Designing a minibinder against a bacterial tRNA-modifying enzyme

A tyrosine at the end of a β-strand marks the middle of this binding site, with aromatic and aliphatic side chains around it and a few lysines to one side. It belongs to the target, bacterial tRNA (uridine-5-oxyacetic acid methyl ester) 34 synthase, of which the sequence here may be a single domain.

Target sequence: MELEPCNLIVSYYCVQFIEMGNREYIFHKFYEKLQPGGALIIFEKEIINDSKINEIVESCYLKFKLKQGFSIDEVLSKKFSLEGVMNTNTENQNIRLLMNAGFTQFETIMKYGEFHGYLCIK

Starting binder, 90 residues: DLFPFPLPPIIDPFAEVLLRLLKSPHPNLVIIYHADDDDDGDRRKRIDRFLAEIFERVLDRVNDDAPLAARLRRIRRPQFIALDDDRVRR

None of these binders was made or assayed, so every structure and outcome is a computed prediction.

In the starting model, the binder's first strand paired with the target's strand from L8 to Y12. Two binder helices lay against the neighbouring surface, the N-terminal loop reached target Y61, and the C-terminal loop lay near target I26. Each variant was made from the incumbent, the best design so far, and compared with it. All mutations are in the binder.

Variant 1. L83→Q ranked worse than the starting design. In the binder's C-terminal loop, L83 had rested against target M1, I18 and I26, all nonpolar. With glutamine, the complex could not be modelled reliably, so its contacts were unknown. A polar amide was probably a poor substitute on such a greasy patch, and leucine stayed.

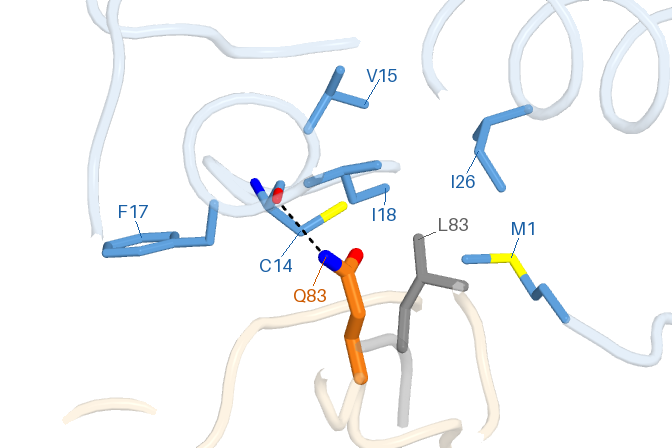
L83→Q near target M1, I18 and I26, with the old side chain in gray, the new one in orange and target residues in blue. The close-ups each come from a single predicted structure, whose polar contacts are dashed; a bond that most other predictions lack is treated as absent in the text.

Variant 2. I81→V ranked about level with the incumbent. Both residues, in the binder's second strand, touched target L3. Elsewhere, binder Q79 gained a hydrogen bond to the backbone of target E4, while binder F3 lost touch with target F17. Valine is also branched and nonpolar, and apparently sufficed for this small contact, but it offered no gain and was not kept.

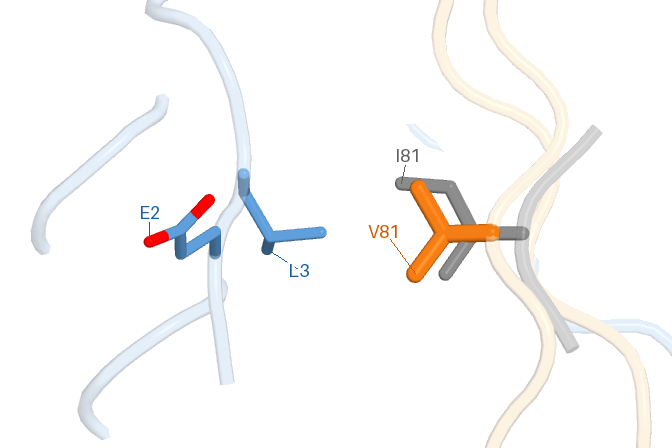
I81→V beside target E2 and L3.

Variant 3. F14→R was expected to be a weaker binder. From the first helix, the phenylalanine had covered target V10, I41 and F43, whereas arginine found no lasting contact. The binder's N-terminus also lost its links to target K45 and Y61. The likely cause was that a charged group, costly to strip of water, could not replace a ring on this hydrophobic face of the sheet. F14 remained.

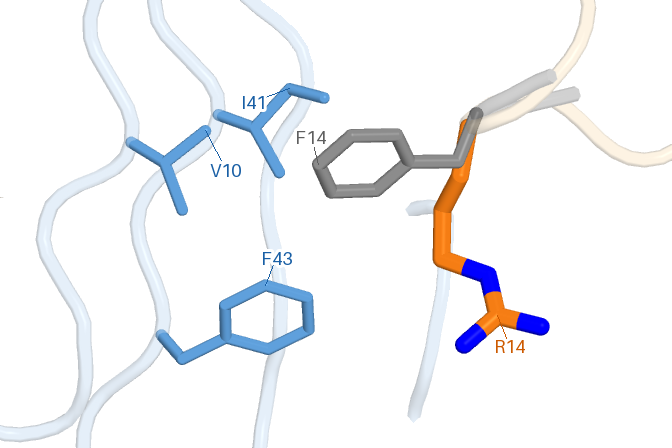
F14→R with target V10, I41 and F43.

Variant 4. I10→F with V88→Y ranked worse. In the first helix, F10 kept the isoleucine's contact with target M110 and added I109. In the C-terminal loop, Y88 hydrogen-bonded to target N22 and stayed against Y25 and I26, but lost I18. Binder L2 and F3 also lost contacts. The larger rings may have shifted the fit, though neither mutation could be blamed individually, and both were dropped.

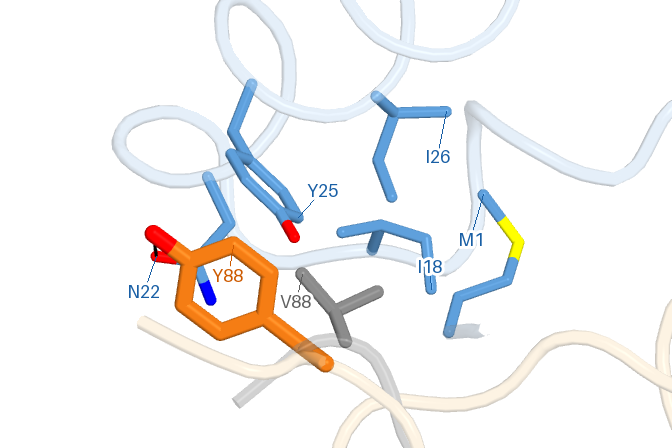
V88→Y among target I18, N22, Y25 and I26.

Variant 5. L21→I made no real difference to the ranking. This first-helix position lay against target N7 and L8 with either residue, although binder L2 lost its side-chain contact with target Y61. The two isomers have similar bulk and hydrophobicity, which probably made them interchangeable here. The incumbent kept leucine.

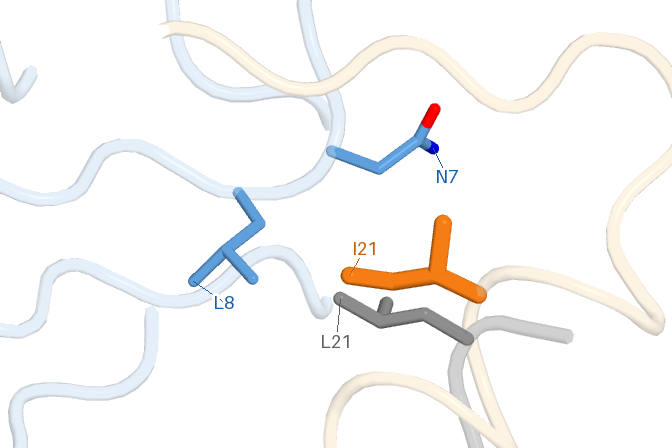
L21→I next to target N7 and L8.

Variant 6. R43→Y was expected to bind about as well as the incumbent. The arginine, in the second helix, had only grazed target Y12, Y13 and F17. Tyrosine settled against Y12 and hydrogen-bonded to the backbone of Y12 and Y13. Those additions did not explain the unchanged ranking, although new hydrogen bonds often do little more than replace bonds to water. Arginine was retained.

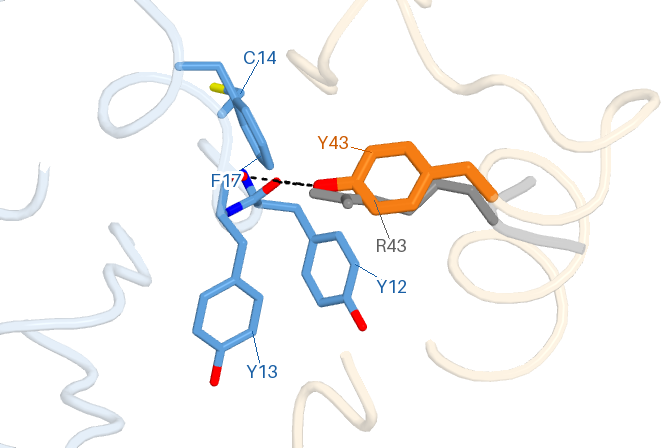
R43→Y near target Y12, Y13 and F17.

Variant 7. I32→F ranked better. This residue sat in the binder's pairing strand, and its backbone hydrogen bonds to target V10 and Y12 survived the mutation. The ring kept the contacts with target I9 and F30, gave up C14, and reached M1 and L3. Nearby, binder L83 traded target M1 for C14 and V15, and binder R87 lost its backbone bond to M1 while still touching it. The larger side chain probably filled this hydrophobic pocket more completely. This variant became the incumbent.

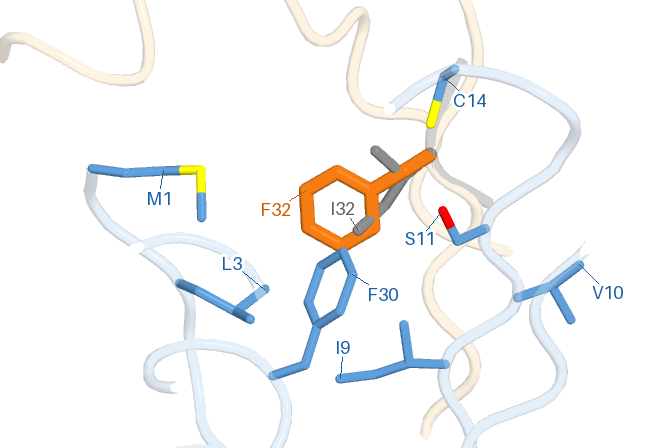
I32→F among target M1, L3, I9, C14 and F30.

Variant 8. F3→P together with I31→V was expected to be a stronger binder than the F32 design. In the N-terminal loop, proline touched target Y13 and F115, as phenylalanine had. In the pairing strand, valine preserved the contact with target V10. Elsewhere, binder D1 reached target L82, binder S24 hydrogen-bonded to target N7, and binder R43 bonded to the backbone of target Y13, while binder V17 lost target L8. Proline may have stiffened the loop in a useful shape, but the two mutations were not separated. Both joined F32 in the new incumbent.

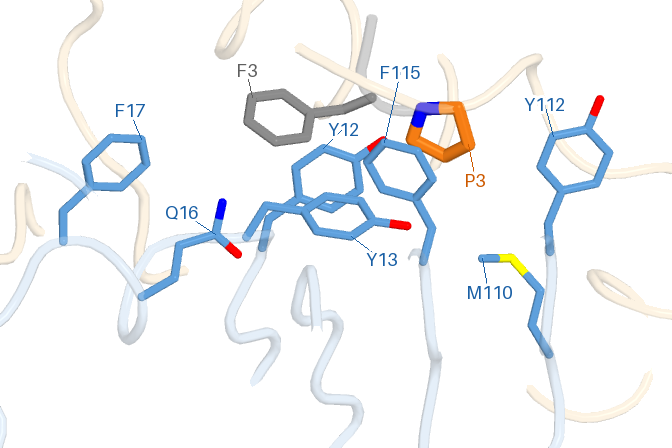
F3→P beside target Y12, Y13 and F115.

Variant 9. With I47→A, the design ranked worse. Alanine in the second helix still touched target Y12, but offered only a methyl group to its ring. Binder R46 lost contact with Y12 while binder F50 gained it, and the hydrogen bond from binder S24 disappeared. The bulk of isoleucine probably helped seat the helix over that tyrosine, and I47 stayed.

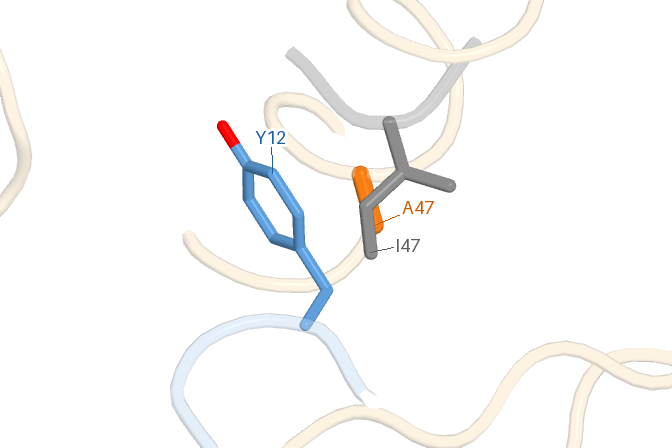
I47→A against target Y12.

Variant 10. D1→Q was expected to be a much weaker binder. The N-terminal aspartate had formed salt bridges with target K45 and K65, hydrogen-bonded to Y61 and touched L82. Glutamine merely brushed the area, and binder R43 and R46 lost contacts too. An amide can form hydrogen bonds but lacks the negative charge that complements lysines, which probably accounted for much of the drop. The mutation was discarded.

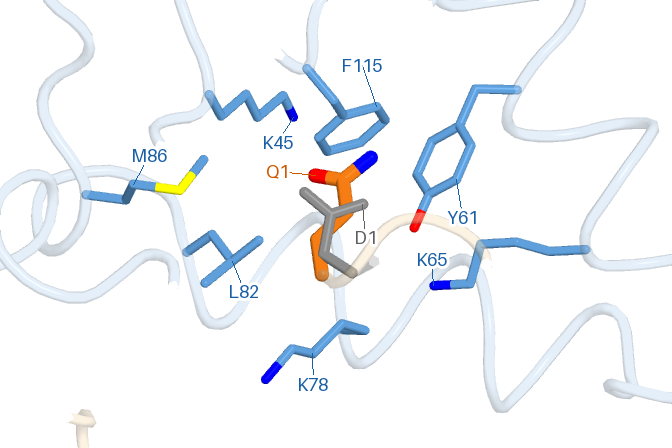
D1→Q near target K45, Y61, K65 and L82.

Variant 11. D1→G also ranked worse than the incumbent. Without a side chain, the residue lost the salt bridges and made only faint contact with target Y61 and F115. Binder R43 again let go of target Y13 and F17. This supported a need for the carboxylate, although the contacts did not show why glycine cost less than glutamine. Aspartate remained.

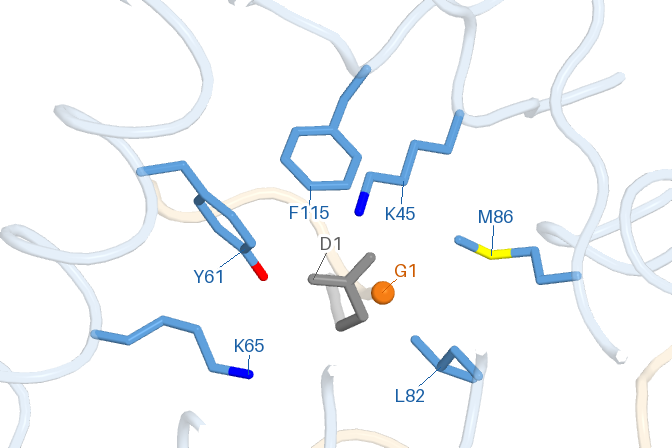
D1→G with target K45, Y61, K65 and F115.

Variant 12. L21→F was expected to give a weaker binder. The ring still touched target N7, but left L8 for G37, G38 and A39. Since isoleucine had kept L8 and been tolerated, this first-helix position seemed to suit a medium aliphatic side chain. Glycines and alanine offer little side-chain surface to make up for a lost leucine. The mutation was not carried forward.

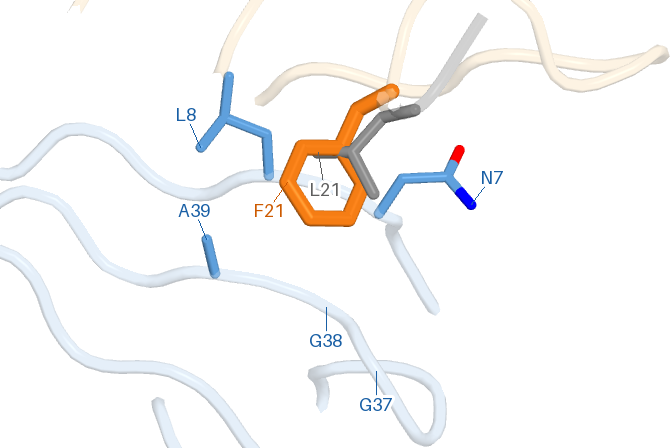
L21→F among target N7, L8, G37, G38 and A39.

Variant 13. The pair V30→K and V88→I ranked worse. In the pairing strand, K30 preserved the backbone bonds and the contacts with target L3 and C6, and touched E4 without forming a salt bridge. In the C-terminal loop, I88 kept the valine's partners, adding target I18 and a backbone bond to M1. A charge beside nonpolar residues may have outweighed these additions, but the pair could not establish that. Both valines stayed.

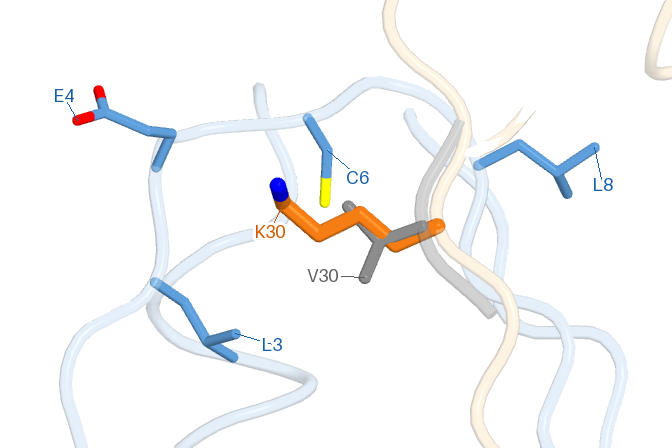
V30→K near target L3, E4 and C6.

Variant 14. I11→K combined with R90→Q was expected to be a weaker binder. Position 11, in the first helix, had no persistent target contact before or after, and the C-terminal residue went from skimming target M1 and Y25 to skimming M1 alone. Binder F14, however, moved from target F43 and I109 toward L8 and V10. An indirect effect on the helix was plausible, but the mutated residues' own contacts did not explain the result. Neither was kept.

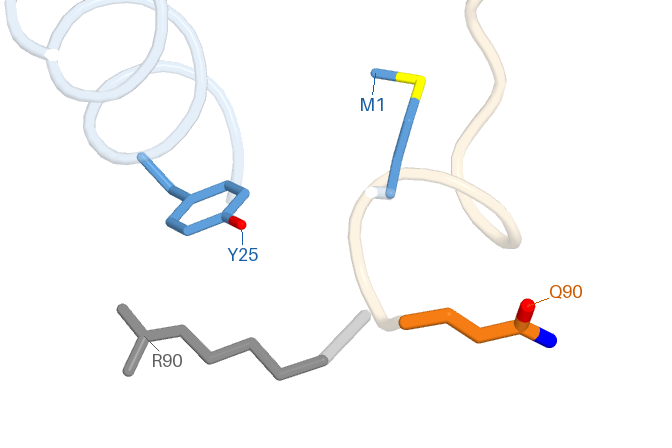
R90→Q beside target M1 and Y25.

Variant 15. P3→L ranked below the incumbent. Leucine touched the same target residues, Y13 and F115, but the surrounding loop rearranged. Binder L2 left target Y13 for F64 and Q68, binder D1 lost target L82, and binder R43 lost its bond to target Y13. Because phenylalanine, proline and leucine all reached Y13 and F115, proline's advantage here probably lay in restraining the backbone. It was retained.

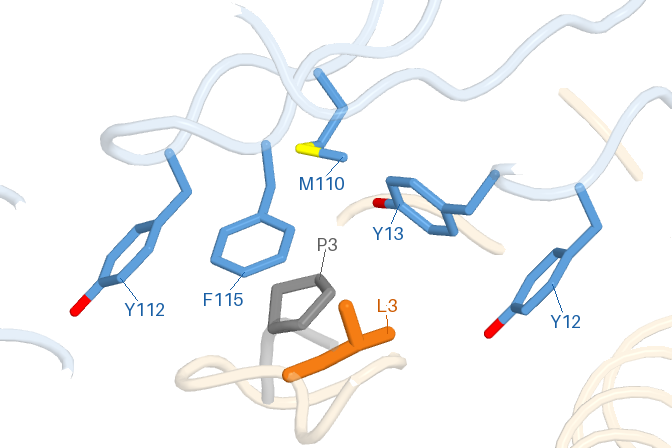
P3→L next to target Y13 and F115.

Variant 16. S24→T left the ranking essentially unchanged. The serine, in the loop before the pairing strand, had hydrogen-bonded to target N7, which threonine hardly reached. Meanwhile, binder N28 gained a bond to the backbone of N7, and binder D40 formed a salt bridge with target K65. Either these compensated or the serine's bond was worth little. The incumbent stood.

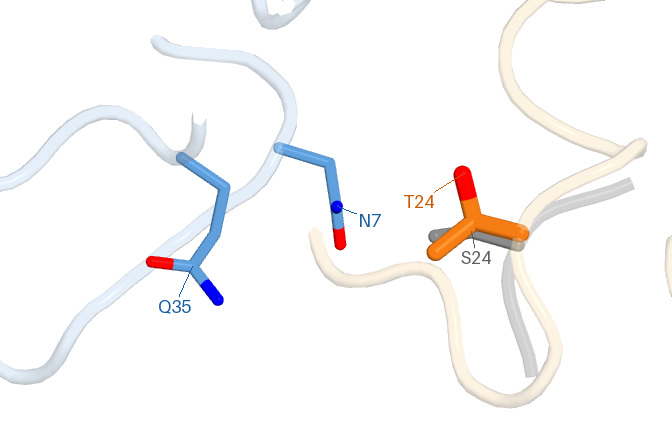
S24→T near target N7 and Q35.

Variant 17. L2→M with F50→M was expected to be a weaker binder. In the N-terminal loop, M2 kept the backbone bond to target Y61 but moved from Y13 to Y12. In the second helix, M50 left target F43 and also turned to Y12, which binder R46 no longer touched. Flexible methionines may have fitted these aromatic surfaces less well, though their separate effects were unknown. Both mutations were dropped.

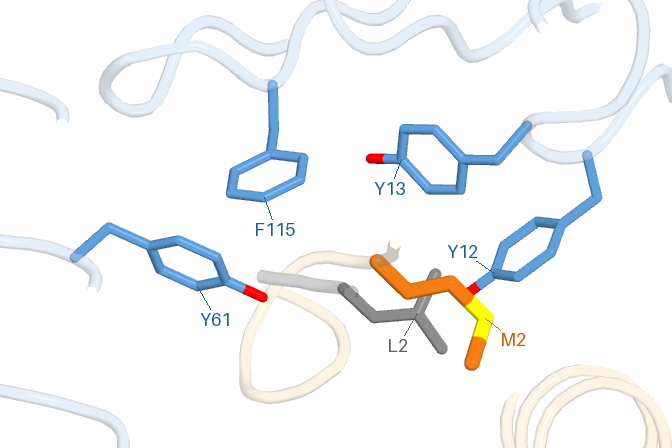
L2→M among target Y12, Y13, Y61 and F115.

Variant 18. D1→S with H34→N ranked far worse. Serine lost the salt bridges to target K45 and K65 and only glanced off F70, while binder L2 and P3 lost their hold on target Y13. Asparagine, in the loop after the pairing strand, kept the histidine's contacts with target C14 and F17. The earlier mutations at position 1 made the missing charge the likelier cause, although H34→N may have contributed. The incumbent was unchanged.

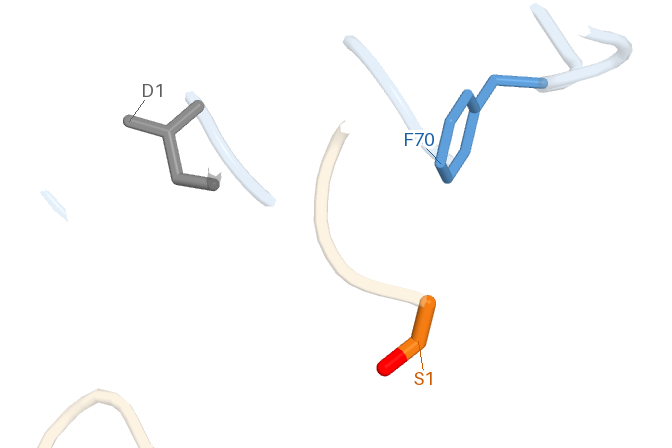
D1→S with target F70, showing the old binder laid onto the new pose.

The best design overall was variant 8, carrying F3→P, I31→V and I32→F. It ranked far better than the starting design, and its interface was predicted with confidence.

Final binder: DLPPFPLPPIIDPFAEVLLRLLKSPHPNLVVFYHADDDDDGDRRKRIDRFLAEIFERVLDRVNDDAPLAARLRRIRRPQFIALDDDRVRR

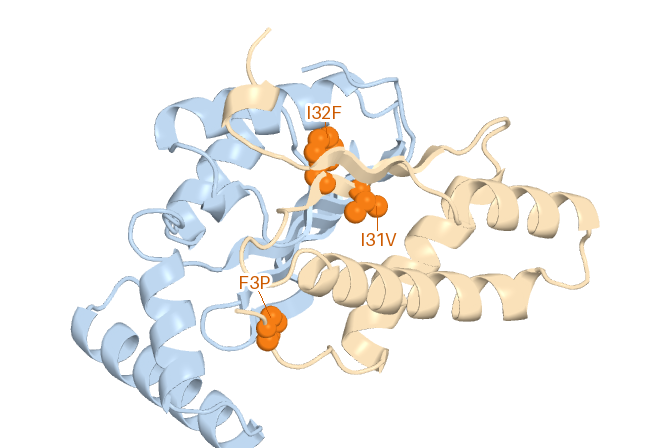
The final complex, with the target in pale blue, the binder in pale orange and the side chains that differ from the start as orange spheres.

For this target, the predictions favored a binder strand paired along target L8 to Y12, with hydrophobic support on both sides. That meant phenylalanine at binder position 32 for the pocket of target M1, L3, I9 and F30, phenylalanine at 14 over target I41 and F43, and leucine at 83 against target I18 and I26. Position 47 preferred the bulk of isoleucine against target Y12, and position 21 suited leucine or isoleucine beside target L8. At the N-terminus, the predictions favored aspartate at position 1, facing target K45, K65 and Y61, and proline at 3, against target Y13 and F115.

The changes to avoid, by the same predictions, were removing the negative charge at position 1, putting polar or charged groups at 14 or 83, shrinking 47 to alanine, placing a ring at 21, and exchanging the proline at 3 for leucine. The substitutions tried at 24, 43 and 81 mattered little, and extra contacts alone were no guarantee of a better ranking.